# A helical minibinder against 2-C-methyl-D-erythritol 2,4-cyclodiphosphate synthase

Target sequence: MVNGCVGLGFDVHRFTDKKKDLILGGVRIEYSQGLEAVSDGDVVLHAVCDGILGAACLGDIGDYFPPQEERFKGIESRKIVEFVLEKISKGFKIISMDVTIIAEKPPLVKYKSLIVNSLRRIFKVERVNLKIKSKENSKILGASDCVACWALVCLEKC

Starting binder sequence: SDDQEANQAFIDLFLLVTKNGSEADFQQMMAEMKEFQRENPGGTAKGMARFLRRLKRKYEKKLAS

Predicted structure:
Amino acid sequence: MVNGCVGLGFDVHRFTDKKKDLILGGVRIEYSQGLEAVSDGDVVLHAVCDGILGAACLGDIGDYFPPQEERFKGIESRKIVEFVLEKISKGFKIISMDVTIIAEKPPLVKYKSLIVNSLRRIFKVERVNLKIKSKENSKILGASDCVACWALVCLEKC
Amino acid sequence: SDDQEANQAFIDLFLLVTKNGSEADFQQMMAEMKEFQRENPGGTAKGMARFLRRLKRKYEKKLAS
Repeated sequence: MVNGCVGLGFDVHRFTDKKKDLILGGVRIEYSQGLEAVSDGDVVLHAVCDGILGAACLGDIGDYFPPQEERFKGIESRKIVEFVLEKISKGFKIISMDVTIIAEKPPLVKYKSLIVNSLRRIFKVERVNLKIKSKENSKILGASDCVACWALVCLEKC
Repeated sequence: SDDQEANQAFIDLFLLVTKNGSEADFQQMMAEMKEFQRENPGGTAKGMARFLRRLKRKYEKKLAS
């Protein structure tokens, strides 16, 4: 019997004034600003990881990497991914993910194939869908410029 | 598909709350989604869509008043 378990992950970060690359789904995006966050600020990887943990009923990233603890400040997005993949490795297989990035700037359509291919490689899953949406004047984080991402992840129990 | 319905339900809820609510409303919505996932192991896309549509109705009423 096939049991598909679904989880939803969400993350959002403001742009920073510091000189920093914009990294989304492991792909460097050509833009003048990156996101205010630990290490690379990859909001897409974080959302996917929360979706994986949610689908596995293993909580969320904050349960393992509490943002209040000084020792986890500066943690790289890749280490979070490695931890999450190890956590599910013996009990679950990733079947698919449907990822939505919300950004007013920069235009991201030309990066869709690169991001999809990167997510396939990082998470070892073929069924990846990516949607890019504008903020439509939403007021997330007090109308600050930001990038948000959510991910719907489907796992199969092994 | 059920996955597409769940994703669309979340988009609809997200836009409703971020366009019409406060940051506190948004944080509360996020907390409710986190709690649902913790309390509903092995959930399906259909169950997720149903939950998200129910949550959207809650916020429609809350934000209309």

The target was 2-C-methyl-D-erythritol 2,4-cyclodiphosphate synthase from an unclassified member of Candidatus Omnitrophota. The site spanned strands that mixed nonpolar side chains (Val6, Leu8, Phe10, Trp150, Leu152) with polar ones (Asp98, Thr100, Lys131). It also included the target's loop residues Asp60 and Glu136 and a helical stretch from Lys139 to Leu141. The 65-residue binder met this surface mainly through its first two helices and the loop after them.

All structures and outcomes here were computed rather than measured, with each mutation judged by its predicted interface. Each mutant was made from and compared with the current lead, the best design up to that point, beginning with the starting binder.

## Polar contacts of helices 1 and 2

The first mutant carried K34R in helix 2, where the binder's Lys34 formed a salt bridge with target Asp60. The mutation was predicted to be neutral and was not kept. Arginine preserved the charge but only grazed Asp60, suggesting that the bridge contributed little.

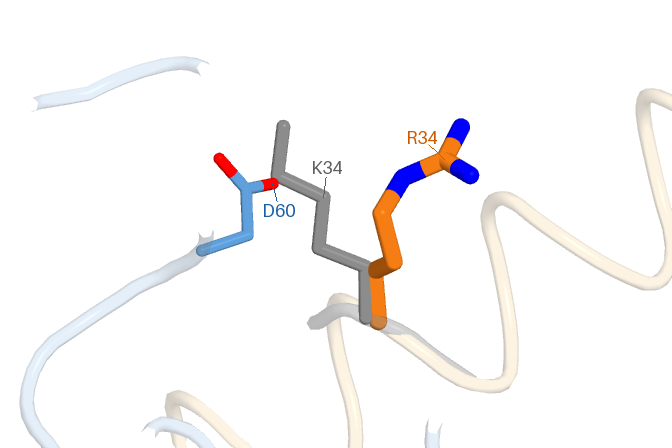
K34R beside target Asp60, with the old side chain in gray, the new one in orange and the target in blue. Here and below, any dashes link polar atoms that lie close in one sampled model; a bond that most other predictions lack is treated as absent in the text.

N7T changed a helix 1 asparagine that lay loosely against target Asp98, Thr100, Lys131, Trp150 and Leu152. Predicted binding was about the same, so the binder retained Asn7. Threonine packed against target Asp98 and hydrogen-bonded to it, perhaps only repaying the cost of taking both polar groups out of water.

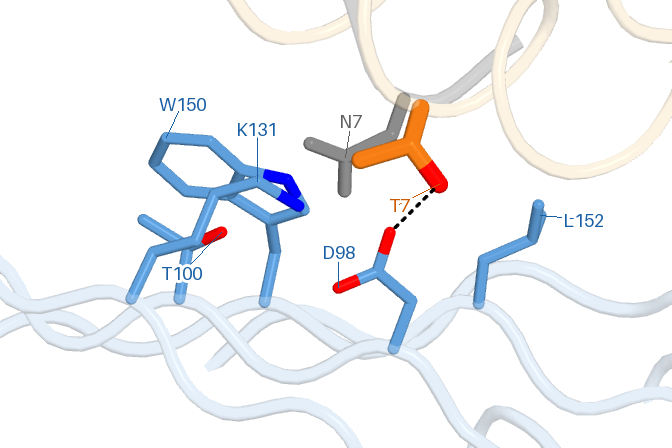
N7T among target Asp98, Thr100, Lys131, Trp150 and Leu152.

Farther along helix 1, T18E replaced a threonine that rested on target Ile140 and shared a backbone hydrogen bond with target Lys139. The mutant was an equivalent predicted binder, and the current lead stood. Glutamate packed against and hydrogen-bonded to target Ser138 and still touched Ile140, now its backbone partner. The binder's Arg38 also gained salt bridges to target Asp60 and Asp63, so added polar contacts did not guarantee an advantage.

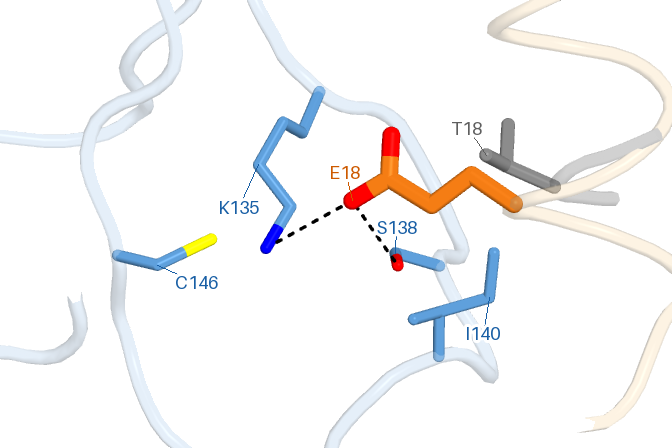
T18E with target Lys135, Ser138, Ile140 and Cys146.

K19Q removed the charge of a binder lysine that lay against target Glu136 in a salt bridge. Predicted binding hardly changed, and the mutant was set aside. Glutamine hydrogen-bonded to the backbone of Glu136, while the binder's Phe14 reached target Leu141. Either these contacts compensated or the bridge was worth little.

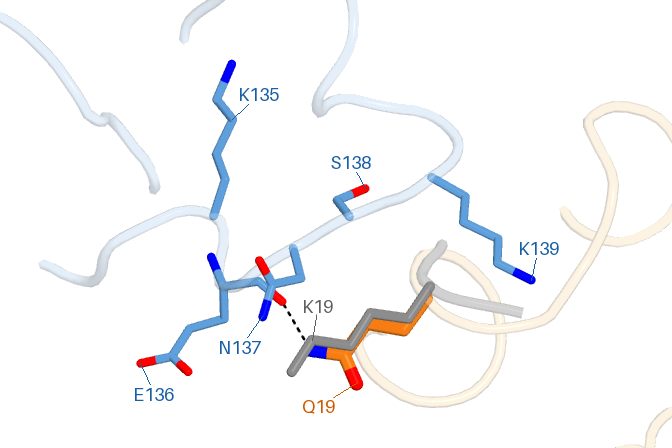
K19Q beside the target segment from Lys135 to Lys139.

## Around target Phe10 and Glu136

F26H and Q37M were made together in helix 2. The binder's Phe26 had leaned on target Phe10, while its Gln37 had touched target Gly7 and Leu8 and hydrogen-bonded to the Leu8 backbone. The pair was predicted to weaken binding and was dropped. The mutant could not be placed reliably on the target, leaving its contacts unknown. A more polar ring at position 26 or the loss of the amide at 37 could have been responsible.

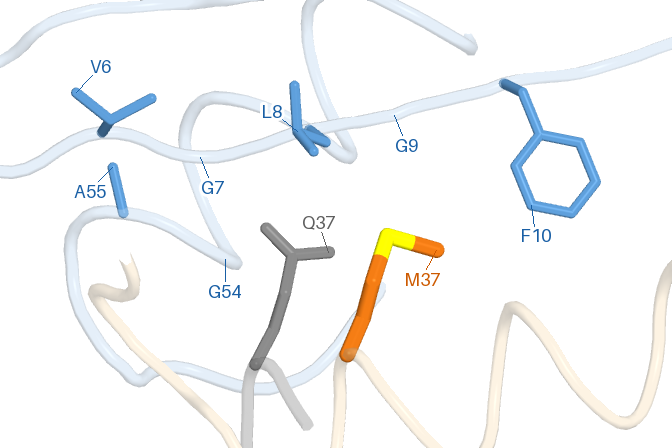
Q37M near target Val6 through Phe10, Gly54 and Ala55.

M30L altered another helix 2 residue that sat against target Phe10. This mutant was predicted to bind about as well as the current lead, which stayed in place. Leucine met the same ring, so either nonpolar side chain seemed adequate.

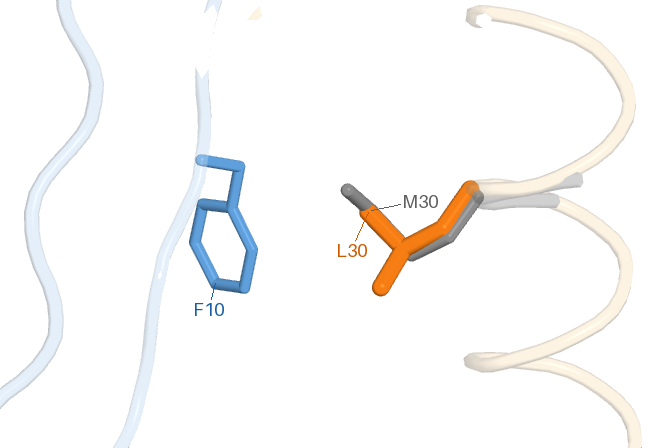
M30L next to target Phe10.

K19R revisited the binder lysine paired with target Glu136. It was predicted to be neutral and was not adopted. Arginine only skimmed target residues Lys135 to Lys139. Elsewhere, the backbone of binder Thr18 gained hydrogen bonds to target Ser138 and Ile140, and binder Lys34 lost its bridge to target Asp60. Neither lysine's salt bridge appeared essential.

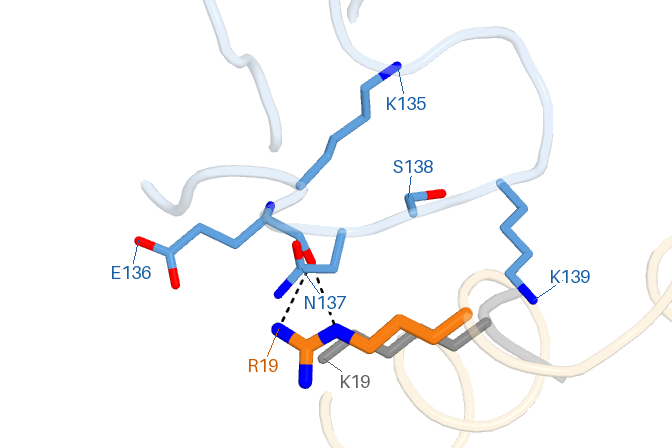
K19R beside target Lys135, Glu136, Asn137, Ser138 and Lys139.

## The strand surface around target Val6 and Leu8

Near the start of helix 1, D3L replaced an aspartate that made only glancing contact with target Val6, Ser96 and Leu152. Predicted binding was far stronger, and this mutant became the current lead. Leucine settled against those residues and against target Met97, Asp98 and Cys154. The binder's Asn7 gained a hydrogen bond to target Thr100 and contact with Leu152, and binder Ile11 reached target Lys133. Leucine probably helped both by covering a largely nonpolar patch and by removing a negative charge near target Asp98.

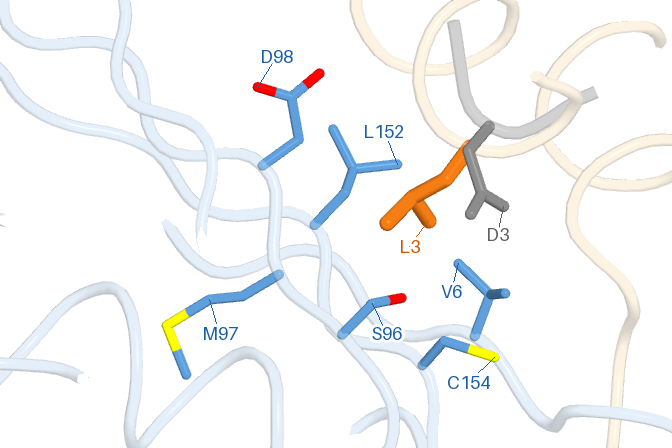
D3L among target Val6, Ser96, Met97, Asp98, Leu152 and Cys154.

The next mutant combined K19Q, at the binder's salt bridge to target Glu136, with M33V, at a helix 2 methionine resting on target Leu8. It was a better predicted binder, and both mutations were carried forward. Binder Gln19 again hydrogen-bonded to the target's Glu136 backbone, whereas binder Val33 scarcely reached Leu8. The earlier neutrality of K19Q hinted at a role for valine, but that test used a different lead, so neither mutation could take the credit. The contacts did not explain the gain.

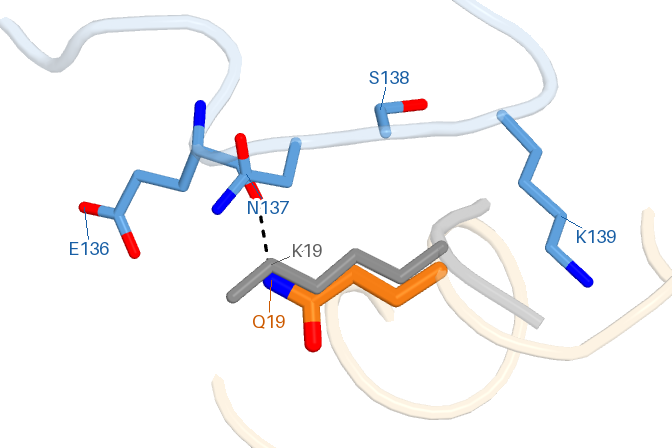
K19Q with target Glu136, Asn137, Ser138 and Lys139.

In the loop after helix 2, G43V added a side chain to a glycine whose backbone hydrogen-bonded to that of target Val6. The mutation was predicted to be beneficial and joined the current lead. The backbone bond persisted, and the binder's Met48 in helix 3 now lay against Val6. Valine is less flexible than glycine and may have steadied the loop in a useful shape.

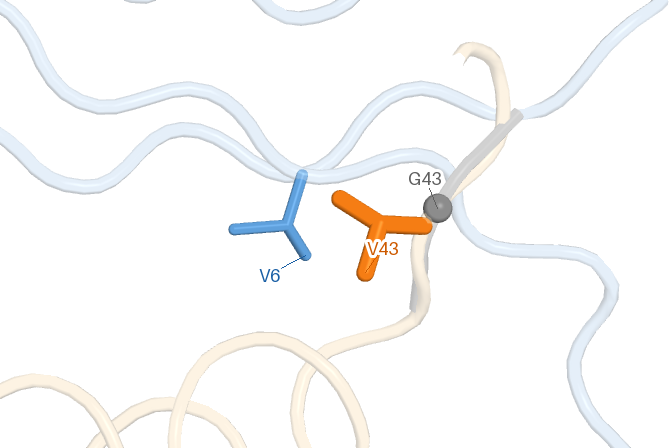
G43V next to target Val6.

## Helix 1 across target Trp150 and Leu152

A6W put a large ring where the binder's Ala6 had just brushed target Leu152. The mutant was predicted to bind far worse and was discarded. Tryptophan contacted target Leu8 and Leu152, and binder Phe14 reached target Ile102, but binder Leu3 lost its hold on target Val6, Ser96 and Met97. The added bulk probably wedged the start of the helix away from the strands.

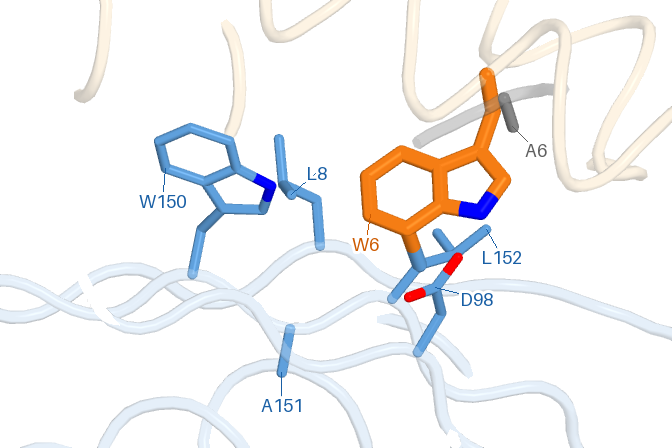
A6W among target Leu8, Asp98, Trp150, Ala151 and Leu152.

F10I and T18Y came together. In the current lead, the binder's Phe10 lay on target Leu8 and Trp150, while its Thr18 touched target Ile140 and made backbone hydrogen bonds with Lys139 and Ile140. Predicted binding was much weaker, and neither mutation was kept. Isoleucine contacted target Leu8, Trp150 and Leu152, and tyrosine lay on target Ile140 and Leu141 without the backbone bonds. Binder Arg38 gained a bridge to target Asp60, but binder Leu3 again parted from target Val6, Ser96 and Met97. Either mutation, or both, may have shifted the helix.

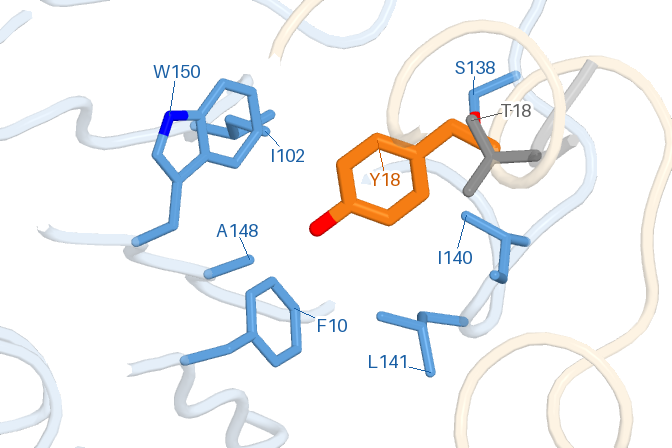
T18Y with target residues including Ser138, Ile140, Leu141 and Trp150.

Another mutant paired N7D with Q19Y. The binder's Asn7 had hydrogen-bonded to target Asp98, Thr100 and Trp150 and touched Leu152, and its Gln19 had bonded to the backbone of target Glu136. The combination was predicted to be deleterious, leaving the current lead unchanged. Aspartate kept the Trp150 bond and formed a salt bridge with target Lys131, but put its negative charge close to Asp98. Tyrosine traded the Glu136 bond for a backbone hydrogen bond to target Lys139. Binder Leu3 also lost target Cys154, and binder Ile11 lost target Lys131 and Lys133. Charge repulsion was a plausible cause, although the two mutations were not separated.

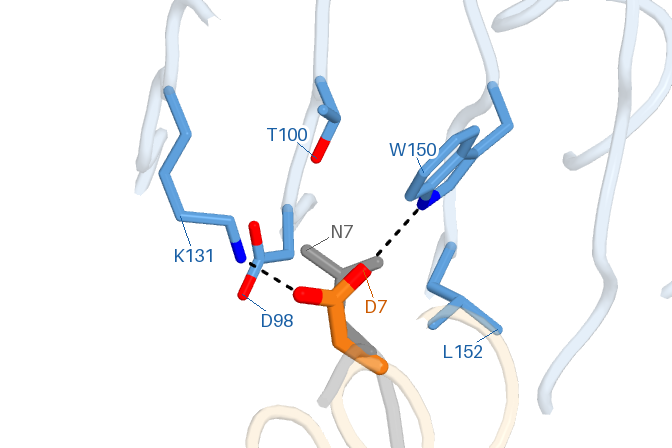
N7D among target Asp98, Thr100, Lys131, Trp150 and Leu152.

F10V, made alone, replaced the binder ring that lay on target Leu8 and Trp150. The result was a poorer predicted binder, so phenylalanine stayed. Valine touched both residues and target Leu152, but binder Thr18 lost its backbone bond with target Ile140. A small branched side chain probably filled the space less well and changed how the helix sat.

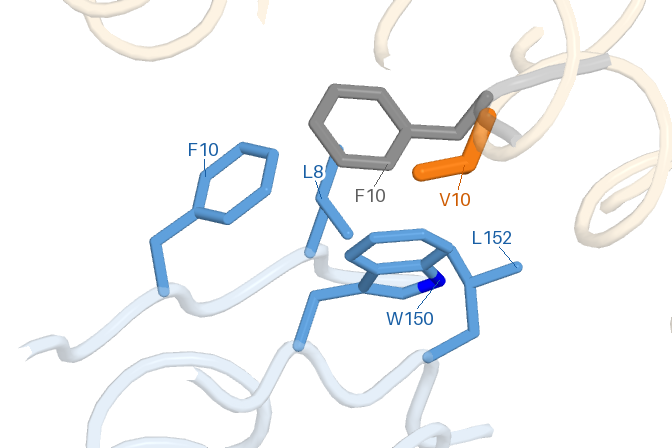
F10V with the target's Leu8, Phe10, Trp150 and Leu152.

## The margins of the interface

T44N changed a binder loop residue in faint contact with target Gly4 and Val6. Predicted binding was essentially unchanged, and threonine was retained. Asparagine brushed the same residues and target Asn3, apparently too lightly to matter.

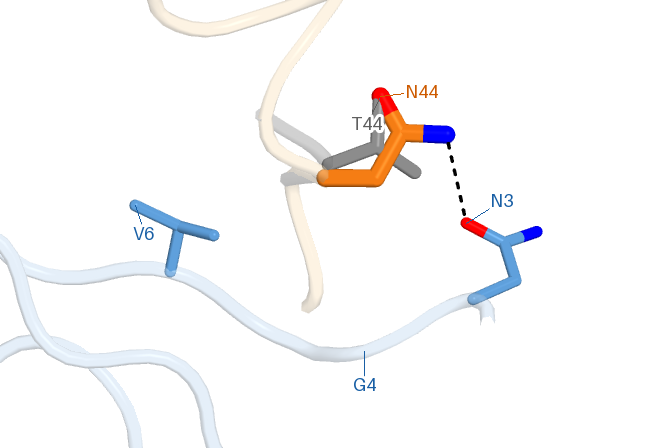
T44N beside target Asn3, Gly4 and Val6.

L15S replaced a helix 1 leucine that only just reached target Glu136. The mutation was predicted to be neutral and was not taken up. Serine had no consistent target contact, binder Ile11 lost target Lys133, and binder Gln19 lost its bond to the Glu136 backbone. These contacts therefore seemed dispensable.

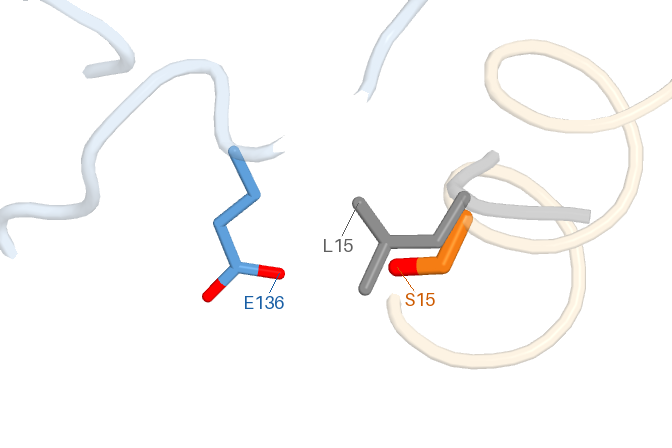
L15S near target Glu136.

## The interface as a whole

The best design carried D3L, K19Q, M33V and G43V. It was predicted to bind far better than the starting binder, and its interface was modelled with confidence.

Final binder sequence: SDLQEANQAFIDLFLLVTQNGSEADFQQMMAEVKEFQRENPGVTAKGMARFLRRLKRKYEKKLAS

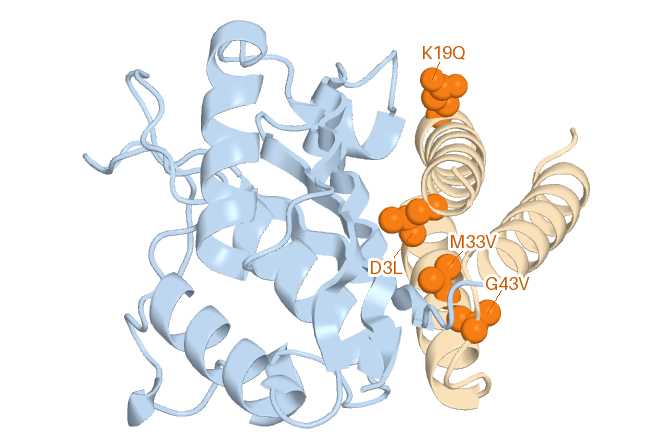
The final complex, with the target in pale blue, the binder in pale orange and side chains that differ from the start as orange spheres.

Above all, the predictions favored helix 1 seated closely on the target's strands. On the binder, that meant nonpolar leucine at position 3, small alanine at 6 and aromatic phenylalanine at 10, probably with an uncharged hydrogen-bonding residue at 7 facing target Asp98. They also favored valine over glycine at loop position 43, and Gln19 with Val33 as a pair.

The binder's Phe14, Phe26 and Met30 gave target Phe10 a nonpolar cover, with leucine serving equally at position 30. Binder Thr18 and Gln37 hydrogen-bonded to the target's backbone, and binder Ile11, Pro41 and Met48 added packing, though these last three, like Phe14, were never varied. Single swaps at binder positions 15, 18, 19, 34 and 44 made little difference.

The predictions disfavored aspartate at binder position 3, tryptophan at 6 and valine at 10, as well as the pairs F26H with Q37M, F10I with T18Y, and N7D with Q19Y. Extra salt bridges brought no evident benefit, and both of the largest losses in predicted binding came with the binder's Leu3 losing part of its patch.